Client: My target is an olfactomedin-like domain-containing protein from Strongyloidea, possibly just one domain of it. The site spans several strands and loops.

Target sequence: MSDPQLIGFRPNTVGAALRDGYSYYVTEFNIGYSILSFPSGRSLNNSEPKSIFTLPYPFHGTDNTVYNRTAYYNYDMDVISFNMRTEYTKVLRLNISKPLYNNSSSSRMDIQADEHGLWVMYRRNGEKYLTVSRIQPISLKVLSTWPLQAILPEYLCNAFIRCGLLYTVTCGVKHVTVSADYDFYEQMYVSSIPNEWSGKELSLITNLREKMGLQ

Starting 92-residue minibinder: GRLNIPSEIKVLSDIELTQDEINRIIDMAIDELEVDGDNLFLLISIYKRTDGGEIQLLIQAHLFDLDEDTDIPVKSAKFVVRLDELFKIIER

Consultant: All the structures and binding outcomes we discuss are computed, not measured. In the starting model, the binder's strands lie against target residues including Phe29, Tyr33 and Ile52, while a binder loop reaches the target's His60 and Tyr75.

Client: What does p.Leu12Met/p.Leu58Ile do, in binder strands 1 and 3?

Consultant: It is predicted to diminish binding. Leu12 rests on the target's Phe29 and Leu58 on its Ile52, but the variant has no reliable placement. Both replacements stay hydrophobic, so shape may matter, though neither can be blamed individually.

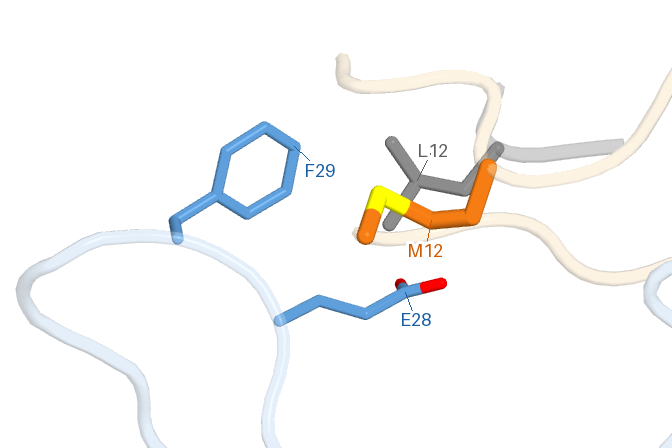
p.Leu12Met beside target Glu28 and Phe29, with the old side chain gray, the new one orange and target residues blue. In every panel, a dashed line is a polar contact in that particular model; the discussion ignores those that don't recur across predictions.

Client: And p.Leu58Ile paired instead with a strand 2 change, as p.Thr50Ser/p.Leu58Ile?

Consultant: That is a large predicted loss. Thr50 only grazes the target's Glu48, and again the model cannot settle on a pose. Suspicion falls on the shared isoleucine, whose branch near the backbone may fit poorly against target Ile52, but it is never tried alone.

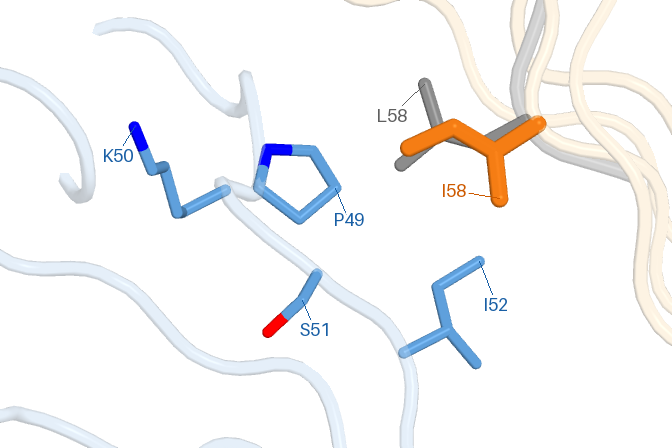
p.Leu58Ile near target Pro49, Ser51 and Ile52, with the variant overlaid on the earlier pose.

Client: What about p.His62Ser, in strand 3?

Consultant: It is expected to help, and becomes the current lead. Histidine packs against the target's Tyr33, which serine hardly reaches. Meanwhile, binder Gln60 loses its hydrogen bond to target Ser34 and packs against Ser34 and Ile52 instead. The smaller residue may give its neighbours room to settle.

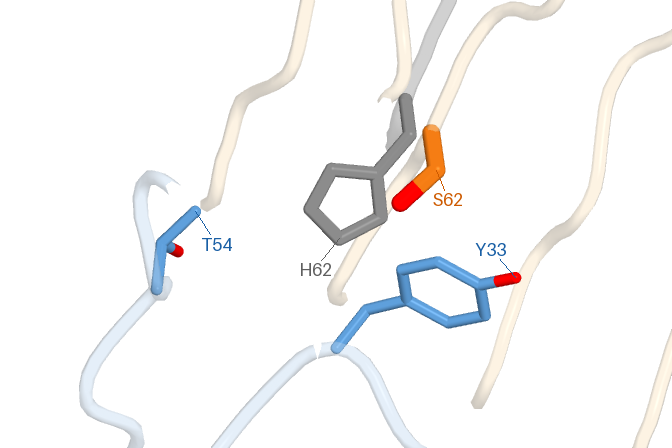
p.His62Ser with target Tyr33 and Thr54.

Client: Keeping Ser62, how does p.Phe64Trp fare, further along that strand?

Consultant: It is expected to be a much weaker binder. Phe64 lies against the target's Tyr33, whereas tryptophan leaves no dependable pose. Its larger ring system probably doesn't fit there.

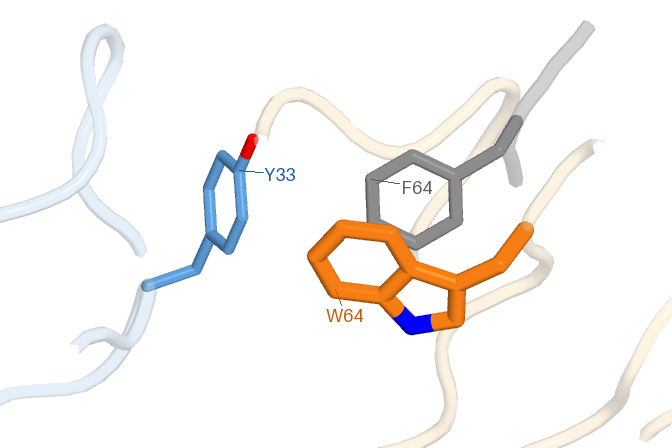
p.Phe64Trp beside target Tyr33.

Client: And p.Pro73Glu, in the loop after strand 3?

Consultant: Predicted binding is essentially unchanged, so the current lead stays. Proline packs on the target's Tyr33. Glutamate instead touches Phe29 and Gly32 and hydrogen-bonds with the backbones of Ile31 and Tyr33. However, the binder shifts, losing contacts that include its Tyr47 hydrogen bond to target Glu28, so the changes may cancel.

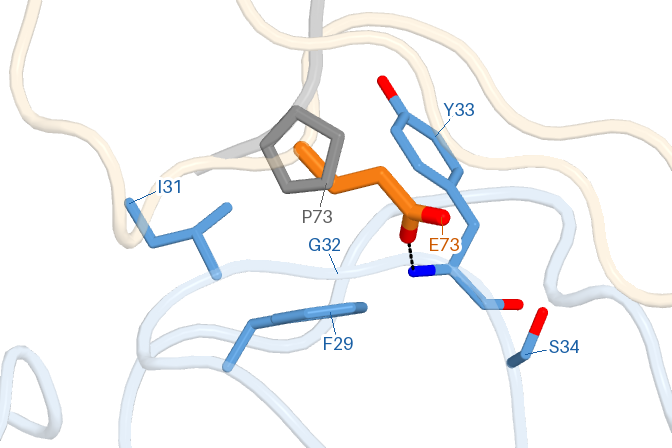
p.Pro73Glu near target Phe29, Ile31, Gly32 and Tyr33, with the old binder overlaid on the new pose.

Client: What happens with p.Gln60His, in strand 3?

Consultant: This is predicted to boost binding, and we carry it forward. Histidine keeps glutamine's packing on the target's Ser34 and Ile52, adds packing on Tyr33 and hydrogen-bonds to Thr54. A flat ring with polar nitrogens seems well suited to this mixture of hydrophobic surface and hydroxyl groups.

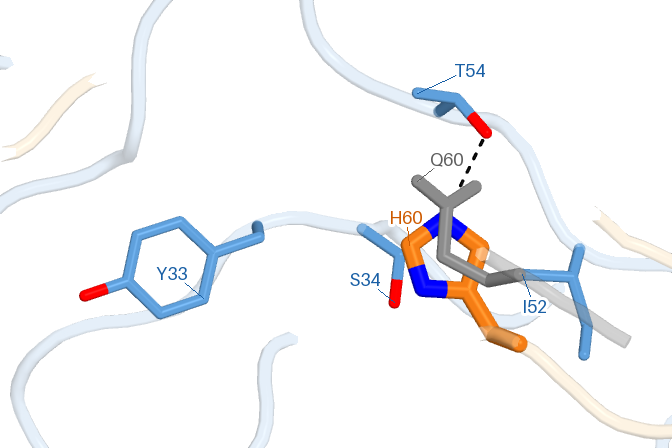
p.Gln60His among target Tyr33, Ser34, Ile52 and Thr54.

Client: Suppose that is reversed alongside a helix 1 change, as p.Gln19Glu/p.His60Gln?

Consultant: The pair is expected to hurt. Binder position 19 loses its faint touch on target Pro4, and position 60 gives up the Tyr33 packing and Thr54 hydrogen bond, although binder Leu58 gains contact with target Ser51. Losing histidine is the likelier cause, given the previous variant. His60 stays.

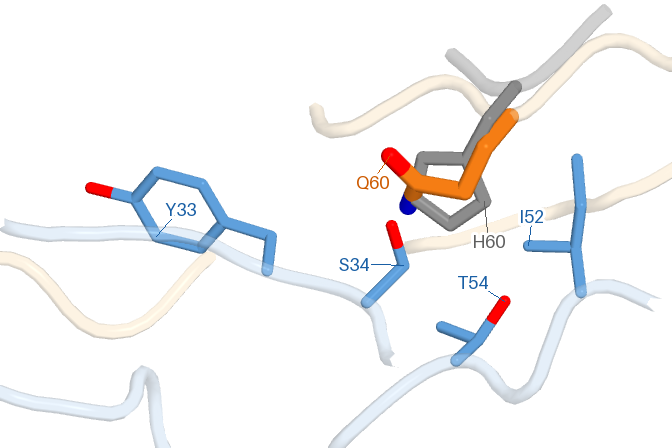
p.His60Gln with target Tyr33, Ser34, Ile52 and Thr54.

Client: Does p.Gly1Met, at the binder's N-terminus, matter?

Consultant: It makes no appreciable predicted difference and isn't kept. Neither glycine nor methionine holds any lasting contact with the target.

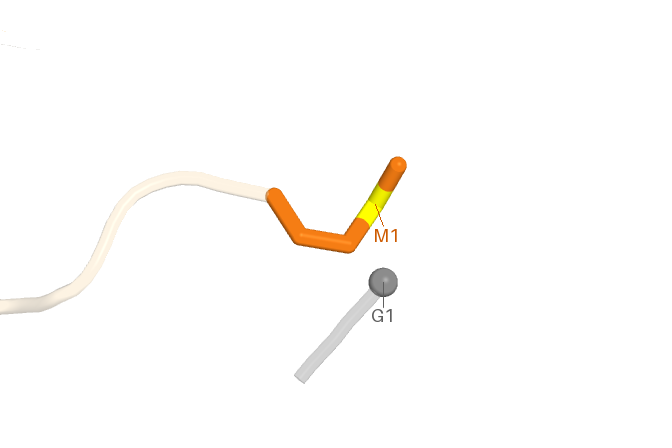
p.Gly1Met, with the old binder overlaid on the new pose and no target residue close enough to draw.

Client: How about p.Gln19Glu/p.Leu83Phe, in helix 1 and a loop near the C-terminus?

Consultant: That variant is expected to be a stronger binder and becomes the current lead. Glu19 again drops the faint contact with target Pro4, and neither residue at 83 steadily touches the target. Elsewhere, binder Ile9 gains packing on Pro4, and binder Leu58 on target Ser51. The effect may be indirect, but the contacts don't show which replacement is responsible.

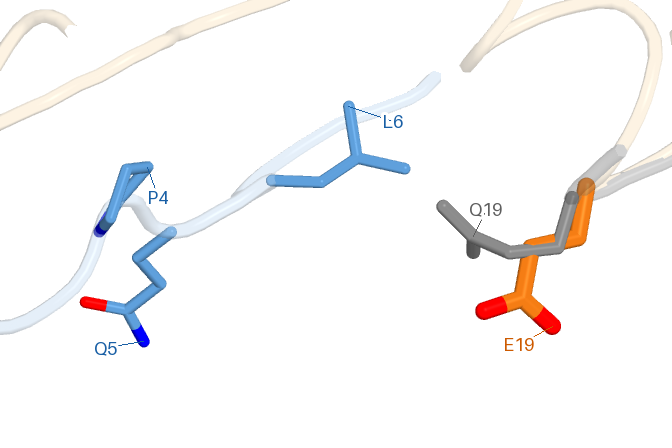
p.Gln19Glu near target Pro4, Gln5 and Leu6.

Client: What of p.Ser7Leu/p.Asp71His, both in loops?

Consultant: It is predicted to diminish binding sharply. Ser7 only brushes target Ser2, and leucine makes no lasting contact. Asp71 hydrogen-bonds to the target's His60 and Tyr75, whereas histidine merely skims Tyr33 and Pro58. The binder shifts and loses packing on target Pro4 and Leu6. The missing carboxylate is a plausible cause, though the replacements aren't separated here.

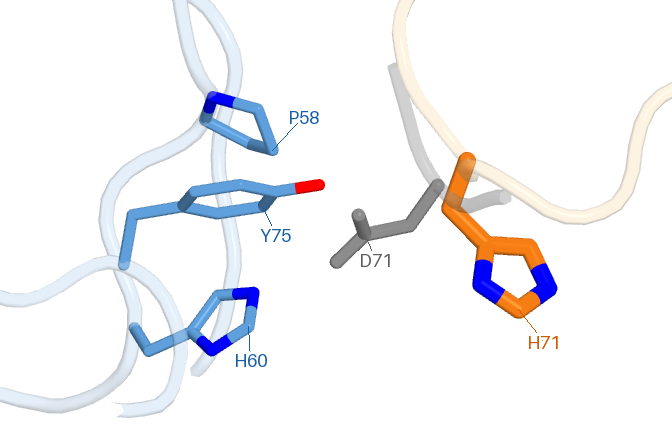
p.Asp71His with target Pro58, His60 and Tyr75.

Client: And p.His60Asn, back in the binder's strand 3?

Consultant: A large loss is predicted. Asparagine hydrogen-bonds to the target's Ser34, Thr54 and Tyr33 backbone, and still touches Ile52, but lacks histidine's packing on Tyr33 and Ser34. Elsewhere, a salt bridge forms between binder Lys78 and target Glu87, while binder Tyr47 loses target Pro49. Since glutamine also trails histidine, I infer that the ring's fit matters more than extra hydrogen bonds.

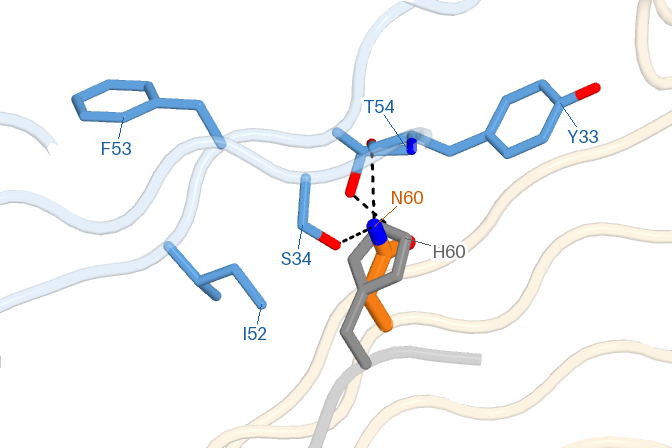
p.His60Asn among target Tyr33, Ser34, Ile52 and Thr54.

Client: What does p.Lys10Arg do, in strand 1?

Consultant: Binding is expected to stay about level, so Lys10 remains. Lysine packs on the target's Ile7, while arginine, also positive, lies against Phe29 in a shifted pose. That contact may offset the packing lost on target Pro4 and Leu6.

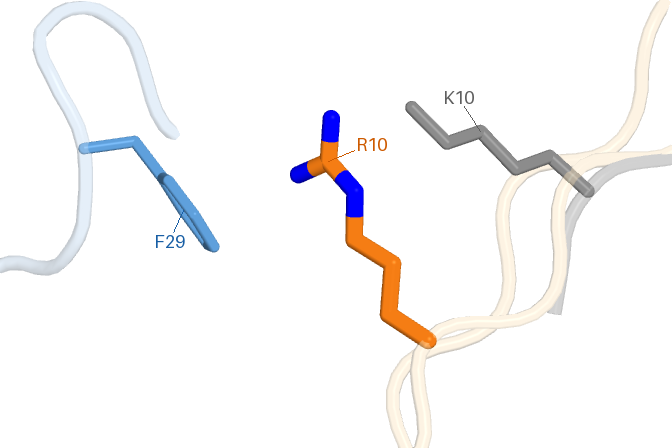
p.Lys10Arg beside target Phe29, with the old binder overlaid on the new pose.

Client: How does p.Asp38Gly/p.Leu58Glu fare, in a loop and strand 3?

Consultant: It is expected to hurt badly. Asp38 has no steady target contact, but Leu58 nestles against the target's Pro49, Ser51 and Ile52, and the variant has no trustworthy pose. Burying a charge on that largely nonpolar patch would be costly, though glycine could also loosen the binder's fold.

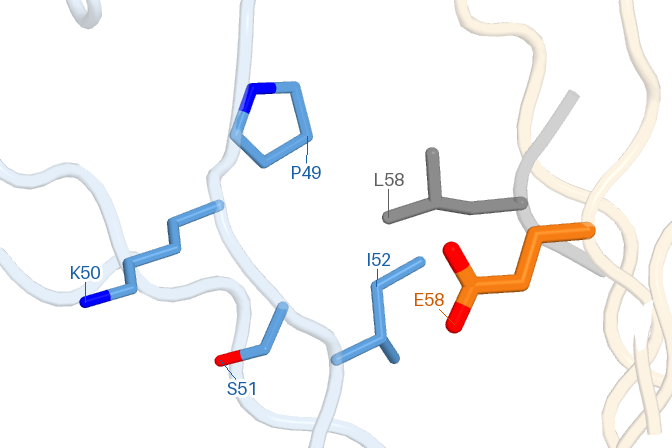
p.Leu58Glu near target Pro49, Ser51 and Ile52.

Client: And p.Lys78Tyr, in strand 4?

Consultant: There is neither a predicted gain nor a loss to speak of, and the current lead stands. Lysine hydrogen-bonds to the backbone of target Ile52, while tyrosine packs on Ser51 and Ile52. Either interaction apparently serves.

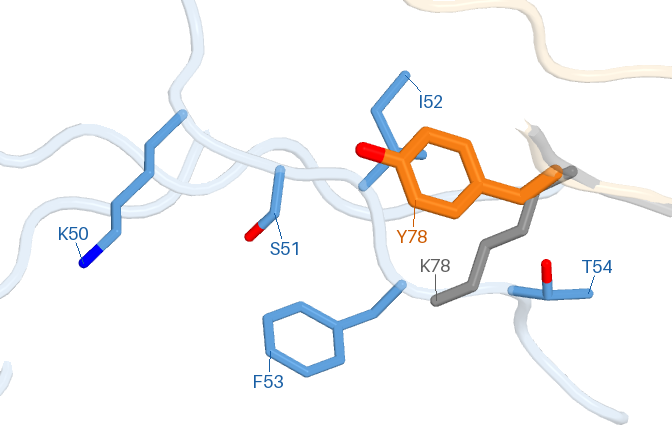
p.Lys78Tyr alongside target Ser51, Ile52 and Phe53.

Client: What about p.Ile9Ala/p.Ile15Glu, in strand 1 and the following loop?

Consultant: It is expected to be a far weaker binder. Ile9 packs on the target's Pro4 and pairs backbone to backbone with Gln5, while Ile15 just touches target Phe9. The variant cannot be placed confidently. Removing these hydrophobic side chains may weaken the interface or the binder's fold, and their shares are unknown.

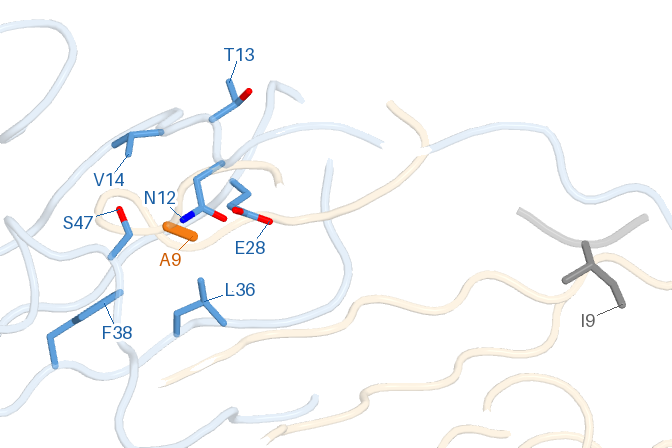
p.Ile9Ala with target residues including Asn12, Val14, Leu36 and Phe38, the variant overlaid on the earlier pose.

Client: And p.Asp71Trp, in the loop after strand 3?

Consultant: This is predicted to diminish binding greatly. Aspartate's hydrogen bonds to the target's His60 and Tyr75 vanish, and tryptophan finds no stable contact. The binder moves, picking up target Phe29 and Ser47 but releasing Pro4 and Leu6. Together with the His71 variant, this suggests that a small hydrogen-bond acceptor anchors the loop better than a ring does.

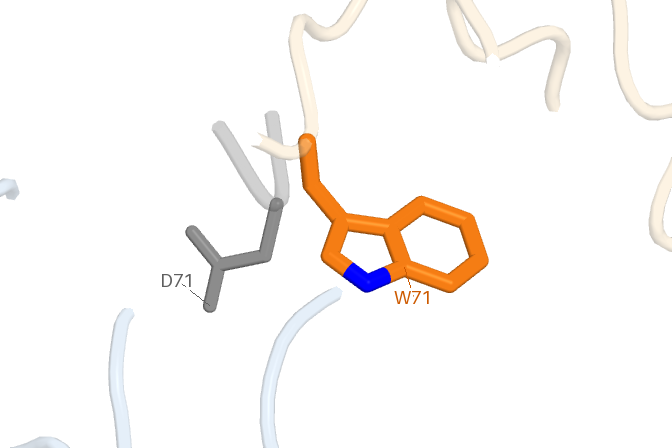
p.Asp71Trp, with the old binder overlaid on the new pose and no target residue close enough to draw.

Client: Which design comes out best overall?

Consultant: The one carrying p.Gln19Glu/p.Gln60His/p.His62Ser/p.Leu83Phe. It is expected to be a much stronger binder than the starting design, and its interface is modelled with confidence.

Final sequence: GRLNIPSEIKVLSDIELTEDEINRIIDMAIDELEVDGDNLFLLISIYKRTDGGEIQLLIHASLFDLDEDTDIPVKSAKFVVRFDELFKIIER

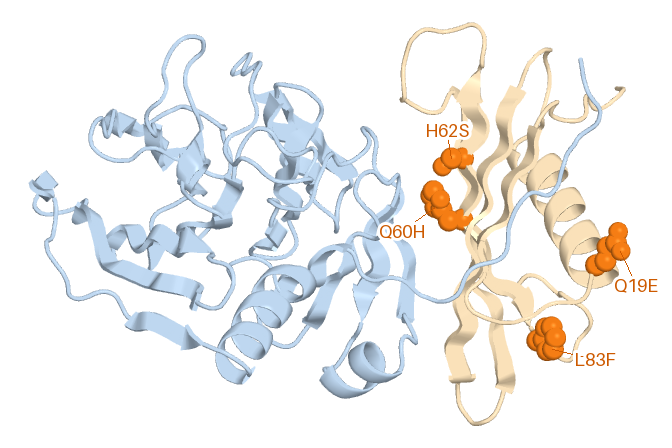
The whole final complex, with the target pale blue, the binder pale orange and side chains that differ from the start as orange spheres.

Client: So what does this target want from a binder?

Consultant: The predictions favor histidine at binder position 60, packing against the target's Tyr33 and Ile52 and hydrogen-bonding to Thr54, with a small serine nearby at 62. They favor phenylalanine at 64 against Tyr33, and aspartate at 71 facing target His60 and Tyr75. Leucine at 58 and isoleucine at 9 look worth keeping, though that evidence comes from paired replacements, as does the support for Glu19 with Phe83.

The model also has binder Tyr47 bridging target Glu28 and the hydrophobic Leu36, Pro49 and Ile52, although no variant probes it. Binder positions 1, 10, 73 and 78 tolerate the replacements tried. The predictions argue against tryptophan at 64 or 71, an amide in place of the ring at 60, and probably isoleucine or a negative charge at 58.